Designing a minibinder against an MmcQ/YjbR family protein

The most distinctive residue of this site is a phenylalanine that projects from a loop of the target, an MmcQ/YjbR family DNA-binding protein from Hamadaea. A histidine, a tyrosine and a tryptophan lie nearby, with several basic side chains around them.

Target sequence: MSDAQTARRLGLELPEAEDHSSAGFVQLRVRGKQFAWTFLDRAEPSGPREPEINVLAIRCTAADKQALLASDAEKFFTTDHYRGFPAILVRLAKVDDDELRELLIEGWRCQVPKKLAKEFDARHGA

Starting binder, 64 residues: MPENLTWDEFYQMLVERFEKIENGGDDDEEDRRELMQDIRYYLEHQNDPERVMILQMMLEDLEE

Predicted starting complex, target first:
């Protein structure tokens, strides 16, 4: 079981990661691009969207999105707004910290040049 | 706004065009420019905060 504070900590361990979070809204960027952020949910059908701190959007490849969605619907989902966009919605309470770390690494990898990703892999035994 | 589309349908078309560029091998510069123009048109007229955030990220990806 993980949470938003853990997501921020783990994501900020990644090279060049920047914390752009505010109260109740996680936002992690690398080289100007978001790789993880809090889902904006609509509590009422006609109401405004509000941050849902227990759900984190993380960038991913389209192939990984399909695999994650097929693997566990309790952990991973998408919505009409996110269909076709390369990001997965993660229920933080359903994943452990090791799973979350791997998801954040892959989100960060989507946003960095291949050279930086290879340097990271070399340091961590790829 | 295209006359025969609602704003919801237009948004979905933008996402589908973006997905095609991301997954397709044949990336045409003109298709990228046209998509960016249409995304900016949507953003001039619509303010759903989630759609705005997603479309802005699409622009960031397309500008590379």
């Amino acid at each position: 079981m993980s949470d938003a504070q853990t997501a921020r900590r783990l994501g900020l361990e990644l090279p060049e990661a920047e914390d752009h979070s505010s109260a109740g809204f996680v936002q992690l960027r690398v080289r100007g691009k978001q790789f993880a952020w809090t889902f904006l949910d609509r509590a009422e059908p006609s109401g405004p969207r509000e941050p849902e701190i227990n759900v984190l959007a993380i960038r991913c490849t389209a192939a990984d999105k399909q695999a994650l969605l097929a693997s566990d619907a309790e952990k991973f989902f998408t919505t009409d707004h996110y269909r076709g966009f390369p990001a997965i919605l993660v229920r933080l309470a359903k994943v452990d910290d090791d799973e979350l770390r791997e998801l954040l690494i892959e989100g960060w990898r989507c946003q960095v040049p291949k050279k930086l990703a290879k340097e990271f892999d070399a340091r961590h035994g790829a | 706004m295209p006359e025969n589309l609602t704003w919801d349908e237009f948004y979905q078309m933008l996402v589908e065009r973006f997905e095609k560029i991301e997954n397709g091998g044949d990336d045409d510069e003109e298709d990228r420019r046209e998509l960016m123009q249409d995304i900016r048109y949507y953003l001039e007229h619509q303010n759903d905060p989630e759609r705005v955030m997603i479309l802005q990220m699409m622009l960031e990806d397309l500008e590379e």

Every structure and effect described here was computed, by comparing predicted complexes, and none was measured.

The phenylalanine is target Phe85. In the starting design, binder Phe18 from helix 1 and Ile54, Met57 and Met58 from helix 3 gathered around it. Binder Tyr11, Glu50 and Arg51 hydrogen-bonded to target His81, while acidic binder residues paired with the target's arginines and a lysine. Each mutant was made from the current lead, initially this design, and compared with it.

Mutant 1. For p.Glu50Phe with p.Ile54Met, the predicted outcome was a large loss of affinity. In helix 3, Glu50 had formed a salt bridge with target Arg49 and a hydrogen bond with His81, while Ile54 lay against target His81, Tyr82 and Phe85. The mutant could not be placed reliably on the target. Lost polar bonds, altered packing or both may have been responsible.

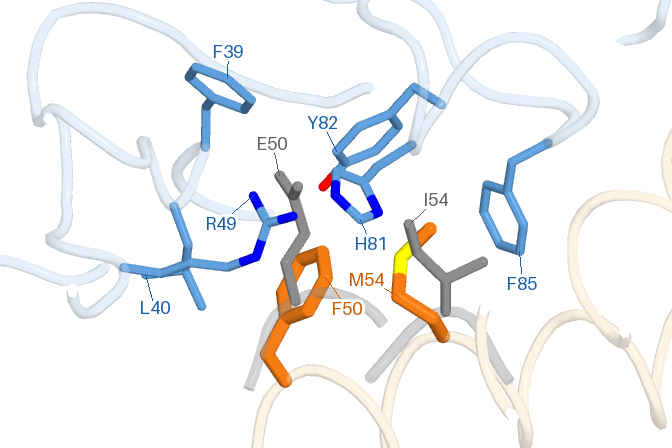
Mutations p.Glu50Phe and p.Ile54Met near target Arg49, His81, Tyr82 and Phe85, with old side chains gray, new ones orange and target residues blue. The close-ups each come from a single predicted structure, whose polar contacts are dashed; the discussion ignores those that don't recur across predictions.

Mutant 2. The p.Gln12Asp variant was expected to bind on par with the current lead. Gln12, in helix 1, had hydrogen-bonded to the backbone of target Asp80. The shorter aspartate made no lasting contact, while binder Pro49 picked up target Leu40. The original bond therefore seemed dispensable.

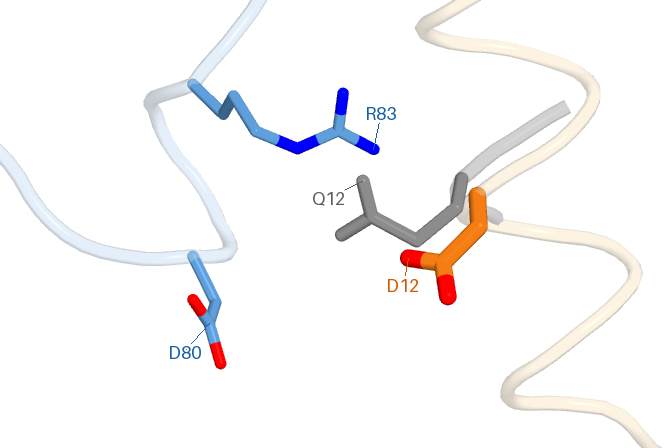
Mutation p.Gln12Asp beside target Asp80 and Arg83.

Mutant 3. In predicted binding, p.Glu50Arg with p.Met53Arg made the binder far inferior to the current lead. Glu50 had paired with target Arg49, and Met53 had rested on target Trp37. No trustworthy complex emerged. Two added positive charges facing a basic surface may have been too much, but neither mutation could be blamed individually.

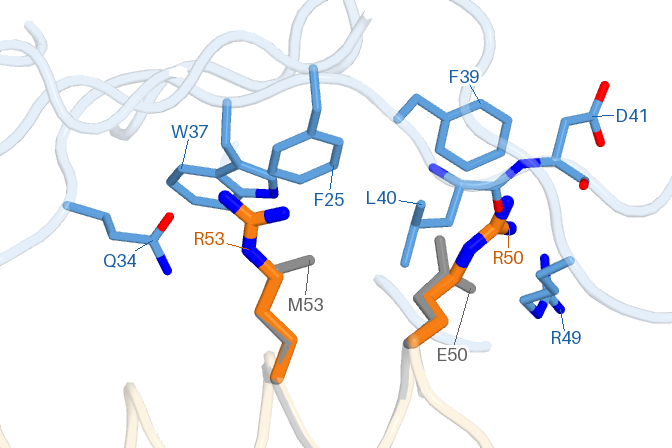
Mutations p.Glu50Arg and p.Met53Arg, laid onto the earlier design's pose, near target Trp37, Leu40 and Arg49.

Mutant 4. The p.Met57Val variant looked like a better binder in the prediction, and became the current lead. Valine kept the methionine's contacts with target Gln34, Trp37 and Phe85. Elsewhere, binder Val15 reached target Phe85, binder Met53 reached target Phe25, and binder Glu60 hydrogen-bonded to target Gln34. A compact side chain in the middle of helix 3 probably let its neighbours settle closer.

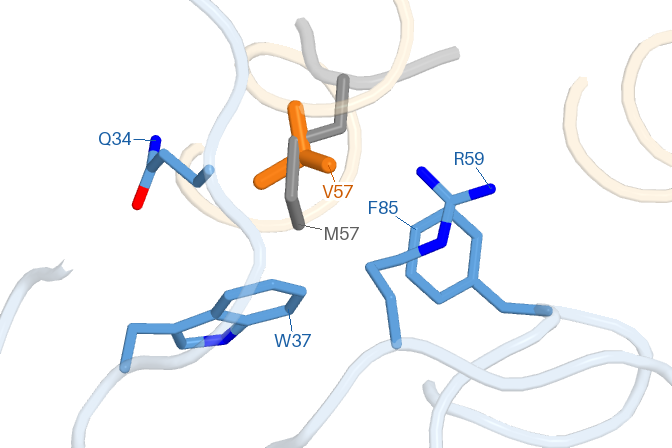
Mutation p.Met57Val among target Gln34, Trp37 and Phe85.

Mutant 5. The pair p.Met53Gln and p.Glu60Asp was computed to be affinity-enhancing, and both were carried forward. Met53 had only packed against target Phe25 and Trp37. Gln53 lay against target Trp37 and Leu40, and its amide hydrogen-bonded to Tyr82 and the Thr38 backbone. Asp60 preserved the salt bridge to target Arg29 and the bond to Gln34. Binder Glu50 gained a bond to target Thr79, although binder Asp48 lost its bridges to target Arg42 and Arg49. The glutamine's new bonds were a plausible source of the gain, but it was not tested alone.

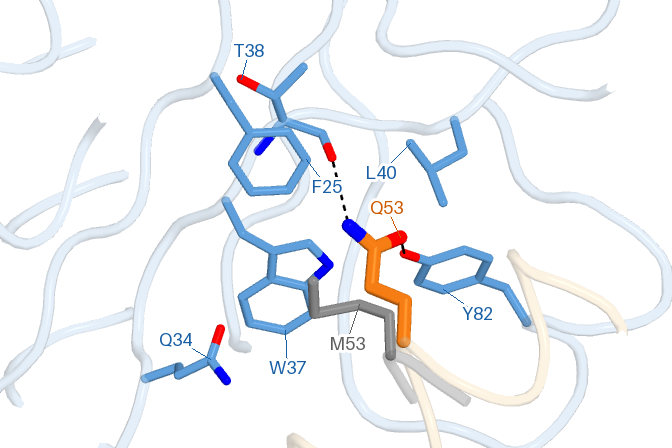
Mutation p.Met53Gln near target Trp37, Thr38, Leu40 and Tyr82.

Mutant 6. For p.Met58Val, the prediction was a severe loss of affinity. Met58 had packed against target Phe85, and with valine there was no dependable binding pose. The short, branched side chain presumably could not reach the ring. A substitution that had helped one position earlier in the helix thus did not transfer.

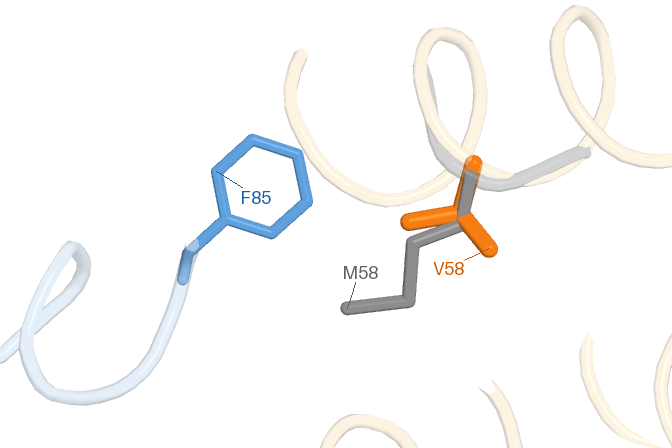
Mutation p.Met58Val beside target Phe85.

Mutant 7. The p.Tyr11Val variant was expected to bind more weakly than the current lead. Tyr11 had rested on target His81 and hydrogen-bonded to its backbone, whereas Val11 touched target Gly84 and Phe85. Binder Trp7 took over the His81 contacts and binder Asp8 bonded to the Gly84 backbone, but binder Val15 and Phe18 came away from Phe85. Helix 1 appeared to have slid, suggesting that the tyrosine had held it in register.

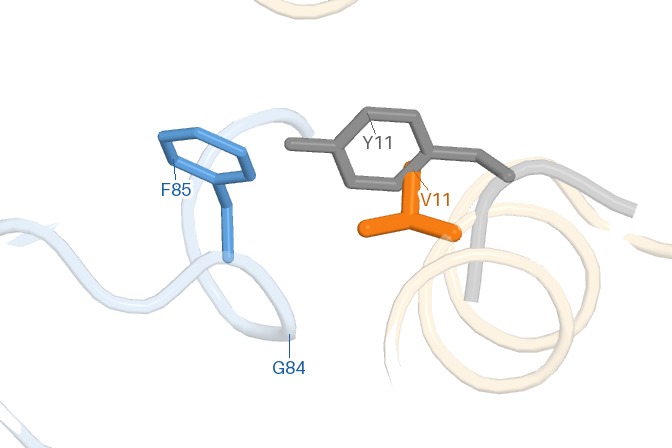
Mutation p.Tyr11Val near target Gly84 and Phe85, with the old binder laid onto the new pose.

Mutant 8. In modelled binding, p.Gln12His with p.Glu64Asn made the binder superior, and this became the current lead. By then Gln12 only grazed target Asp80 and Arg83, and the terminal Glu64 had no stable partner. His12 packed against and hydrogen-bonded to both of those target residues, as suits a ring that can donate and accept hydrogen bonds. Asn64 settled against target Gly32 and Lys33. Binder Gln53 lost its bond to target Tyr82. Either newly engaged edge could have supplied the gain.

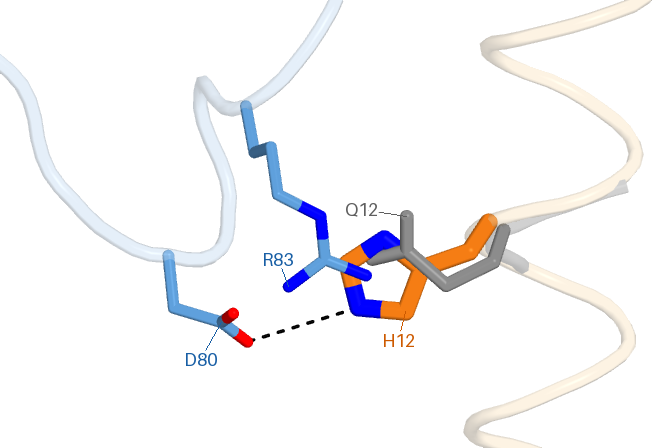
Mutation p.Gln12His beside target Asp80 and Arg83.

Mutant 9. The p.Phe18Asp variant looked like a much worse binder in the prediction. Phe18, in helix 1, had covered target Phe85 and Pro86, and the mutant found no convincing pose. A small charged group was probably a poor replacement for a ring against this nonpolar patch.

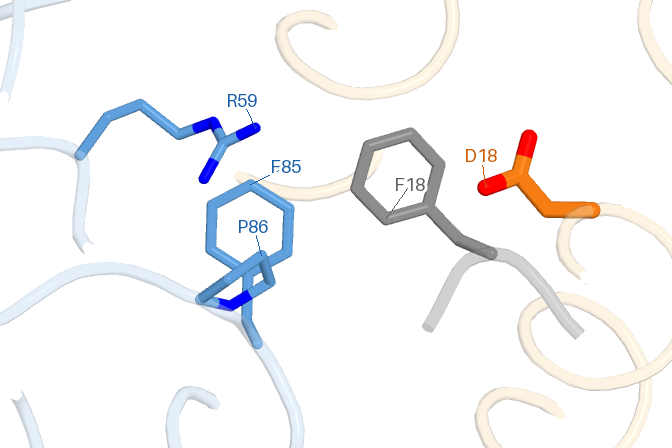
Mutation p.Phe18Asp near target Arg59, Phe85 and Pro86.

Mutant 10. Variant p.Glu34Arg was computed to be affinity-preserving, and the current lead stayed. This binder position lies in helix 2, and neither side chain held a contact with the target, which probably explains why a charge reversal was tolerated.

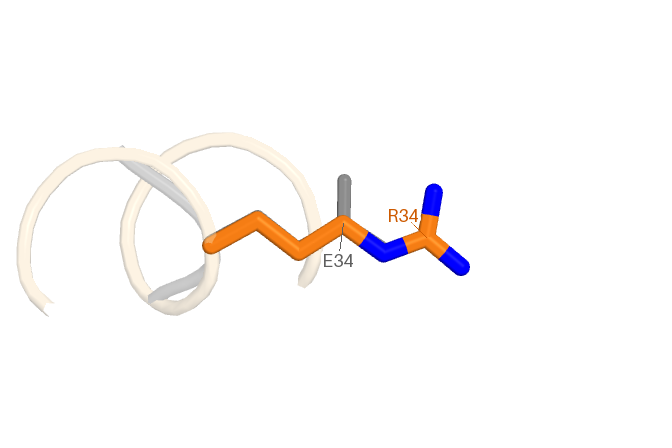
Mutation p.Glu34Arg, with no target residue close enough to draw.

Mutant 11. For p.Glu50Arg with p.Asn64Asp, the predicted outcome was essentially no change in affinity, and neither was kept. Arg50 gave up the glutamate's bridge to target Arg49 and its bonds to Thr79 and His81, lying instead along target Leu40, Asp41, Arg42 and His81. Binder Arg51 lost hold of target His81, while Asp64 exchanged the asparagine's packing for a salt bridge to target Lys33. Gains and losses may have cancelled. Arginine was tolerable at position 50 here, which cast suspicion on p.Met53Arg in mutant 3, although the backgrounds differed.

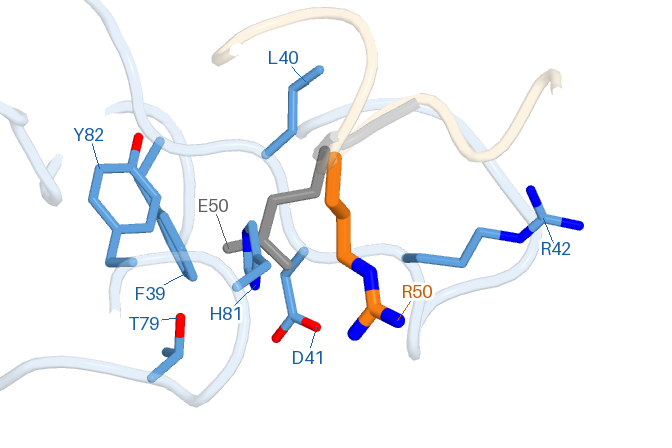
Mutation p.Glu50Arg near target Leu40, Asp41, Arg42 and His81.

Mutant 12. The p.Gln37Ala variant was expected to bind about as well as the current lead, and was not adopted. This was another helix 2 position in the binder, with no persistent target contact before or after the side chain was trimmed.

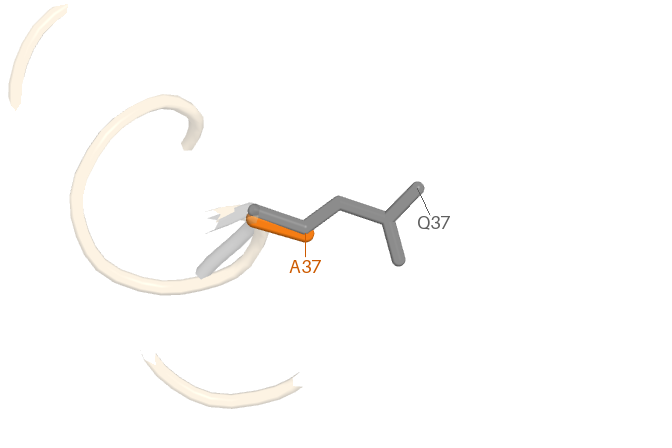
Mutation p.Gln37Ala, with no target residue within drawing range.

Mutant 13. In predicted binding, p.Ile54Lys with p.Asp60Ser left the binder far inferior. Ile54 had nestled among target His81, Tyr82 and Phe85, and Asp60 had bonded to target Arg29 and Gln34. No reliable complex was obtained. Burying a lysine among aromatic rings was probably costly, but the removal of the acidic partner for Arg29 may also have mattered.

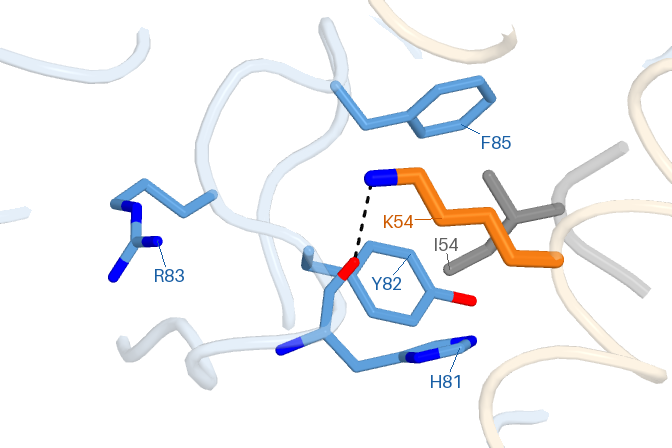
Mutation p.Ile54Lys among target His81, Tyr82 and Phe85.

Mutant 14. The p.Glu16Asp variant looked like neither a better nor a worse binder in the prediction, and was set aside. Although position 16 lies in helix 1, neither acid engaged the target steadily, and the charge was unchanged.

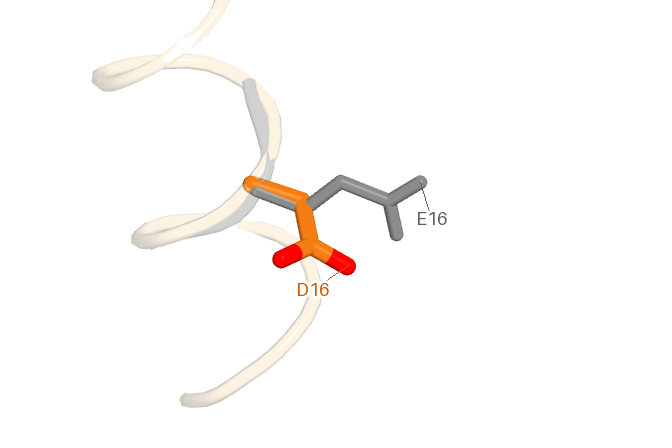
Mutation p.Glu16Asp, with no target residue near enough to show.

Mutant 15. The pair p.Arg51Tyr and p.Gln53Phe was computed to be affinity-lowering. Tyr51 reproduced the arginine's packing and hydrogen bond with target His81. Phe53 lay against target Phe25 and Trp37, but lacked the glutamine's Leu40 contact and Thr38 backbone bond. Binder Glu50 also lost its bonds to target Thr79 and His81, while binder Asp48 regained target Arg49. Aromatic packing apparently did not repay the lost hydrogen bonds, whichever mutation was chiefly responsible.

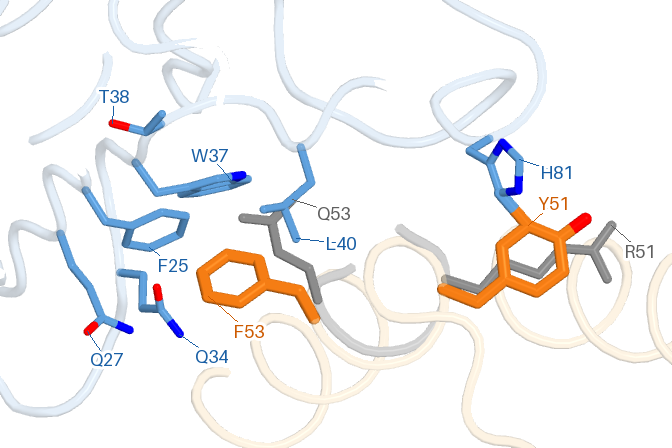
Mutations p.Arg51Tyr and p.Gln53Phe near target Phe25, Trp37, Thr38 and His81.

Mutant 16. For p.Tyr11Phe with p.Asp61Leu, a large loss of affinity was predicted. The first removed the hydroxyl from the tyrosine that bonded to the target's His81 backbone. The second removed a carboxylate that touched target Lys33, bridged to Arg59 and hydrogen-bonded to Gln111. The mutant had no credible pose, and the loss of either polar anchor could have contributed.

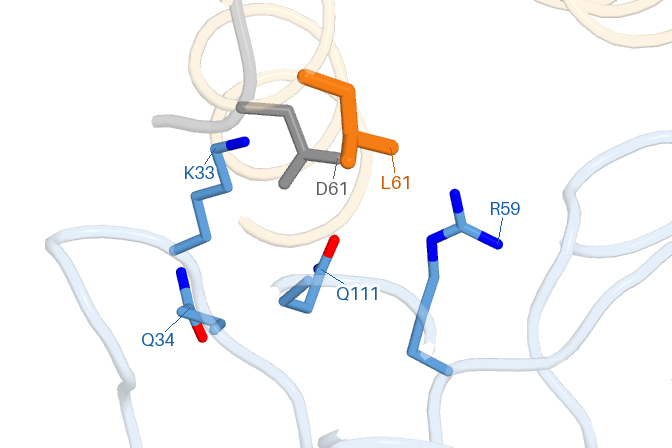
Mutation p.Asp61Leu near target Lys33, Arg59 and Gln111.

Mutant 17. The variant with p.Glu22Met and p.Gln53Gly was expected to bind more weakly than the current lead. Glu22, in helix 1, had formed a salt bridge with target Arg59, and Gln53 had engaged target Trp37, Thr38 and Leu40. Neither replacement kept a firm contact. Glycine presumably left a gap, and it also tends to destabilize helices.

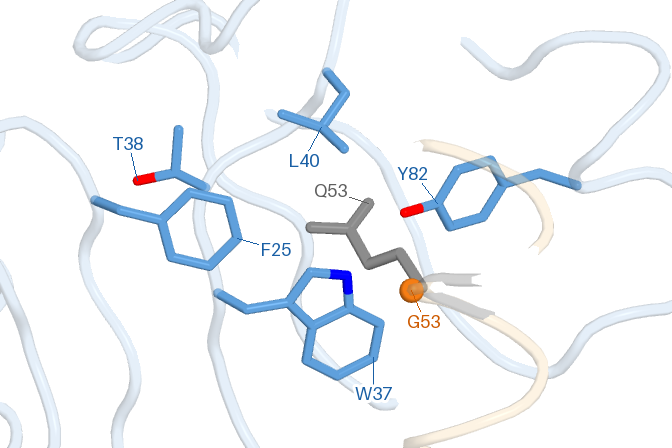
Mutation p.Gln53Gly near target Trp37, Thr38 and Leu40.

Mutant 18. In modelled binding, p.Glu22Val with p.Glu50Gln made the binder superior, and both entered the current lead. Val22 only brushed target Arg59 and Pro86. Gln50 gave up the salt bridge to target Arg49 and the bond to Thr79, but kept its packing and its His81 bond, adding contact with Phe39 and a bond to the Leu40 backbone. Unlike a carboxylate, an amide can donate hydrogen bonds, which may suit this position. Binder Glu19 also reached target Pro86, and binder Asp48 bridged to target Arg49. Since the Glu22 bridge was expendable here, glycine seemed the likelier cause of the loss in mutant 17.

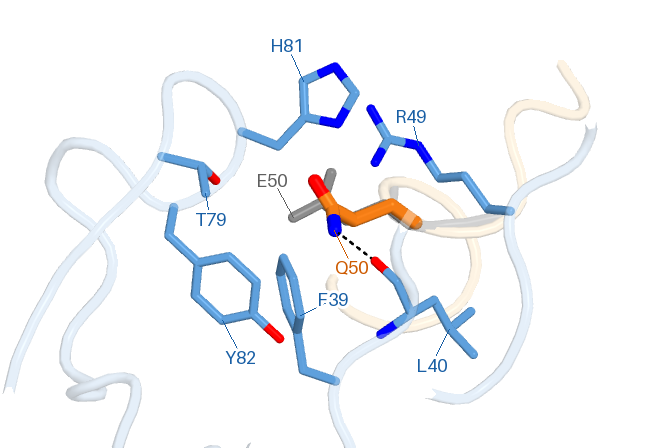
Mutation p.Glu50Gln among target Phe39, Leu40, Arg49, His81 and Tyr82.

Mutant 19. The variant with p.Glu19Ala and p.Pro49Glu looked neither better nor worse in predicted binding, and was not retained. Ala19 lost the glutamate's contact with target Pro86 and barely reached Gly84. At the start of helix 3, binder Glu49 leaned on target Arg49, which the proline had only skimmed, but formed no salt bridge. Binder Gln50 lost its bond to target His81. These small changes may have offset one another.

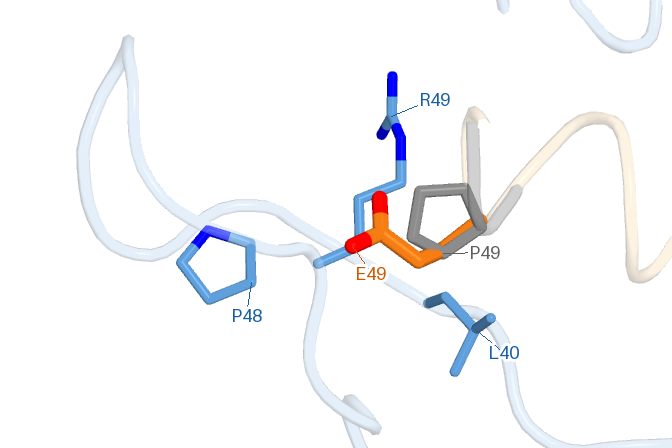
Mutation p.Pro49Glu near target Leu40, Pro48 and Arg49.

The best design overall was mutant 18, which carried p.Gln12His, p.Glu22Val, p.Glu50Gln, p.Met53Gln, p.Met57Val, p.Glu60Asp and p.Glu64Asn. It was predicted to bind far better than the starting design, with a confidently modelled interface.

Final sequence: MPENLTWDEFYHMLVERFEKIVNGGDDDEEDRRELMQDIRYYLEHQNDPQRVQILQVMLDDLEN

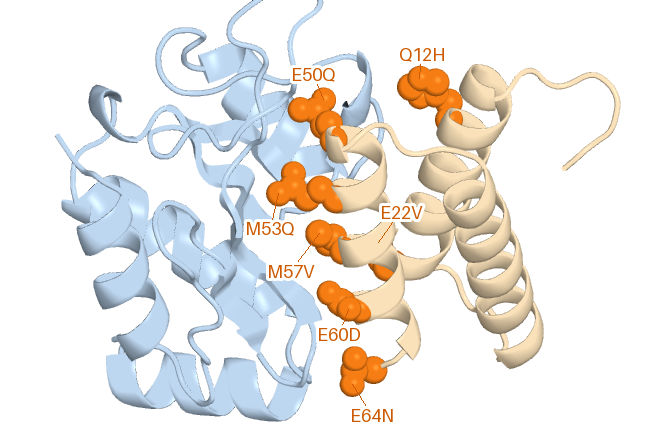
The whole final complex, with the target pale blue, the binder pale orange and the side chains that differ from the start as orange spheres.

The predictions favored a nonpolar collar around target Phe85, made of binder Val15, Phe18, Ile54, Val57 and Met58. Size mattered, with a compact side chain preferred at 57 and a longer one at 58. Around target His81 they favored side chains that both pack and hydrogen-bond, namely binder Tyr11, Gln50 and Arg51. Glutamines at binder positions 50 and 53 reached the target backbone at Leu40 and Thr38, and binder His12 engaged target Asp80 and Arg83, although each of these three arrived alongside a second mutation.

At the rim, the favored design kept acids at binder positions 48, 60 and 61, facing target Arg42 and Arg49, Arg29, and Arg59 respectively. Salt bridges from binder positions 22 and 50 were not required, and changes at 16, 34 and 37 made little difference. The predictions argued against aspartate at 18 and valine at 11 or 58. More tentatively, because the evidence came from double mutants, they disfavored replacing Ile54, putting arginine, phenylalanine or glycine at 53, and stripping the polar groups from 11, 60 or 61.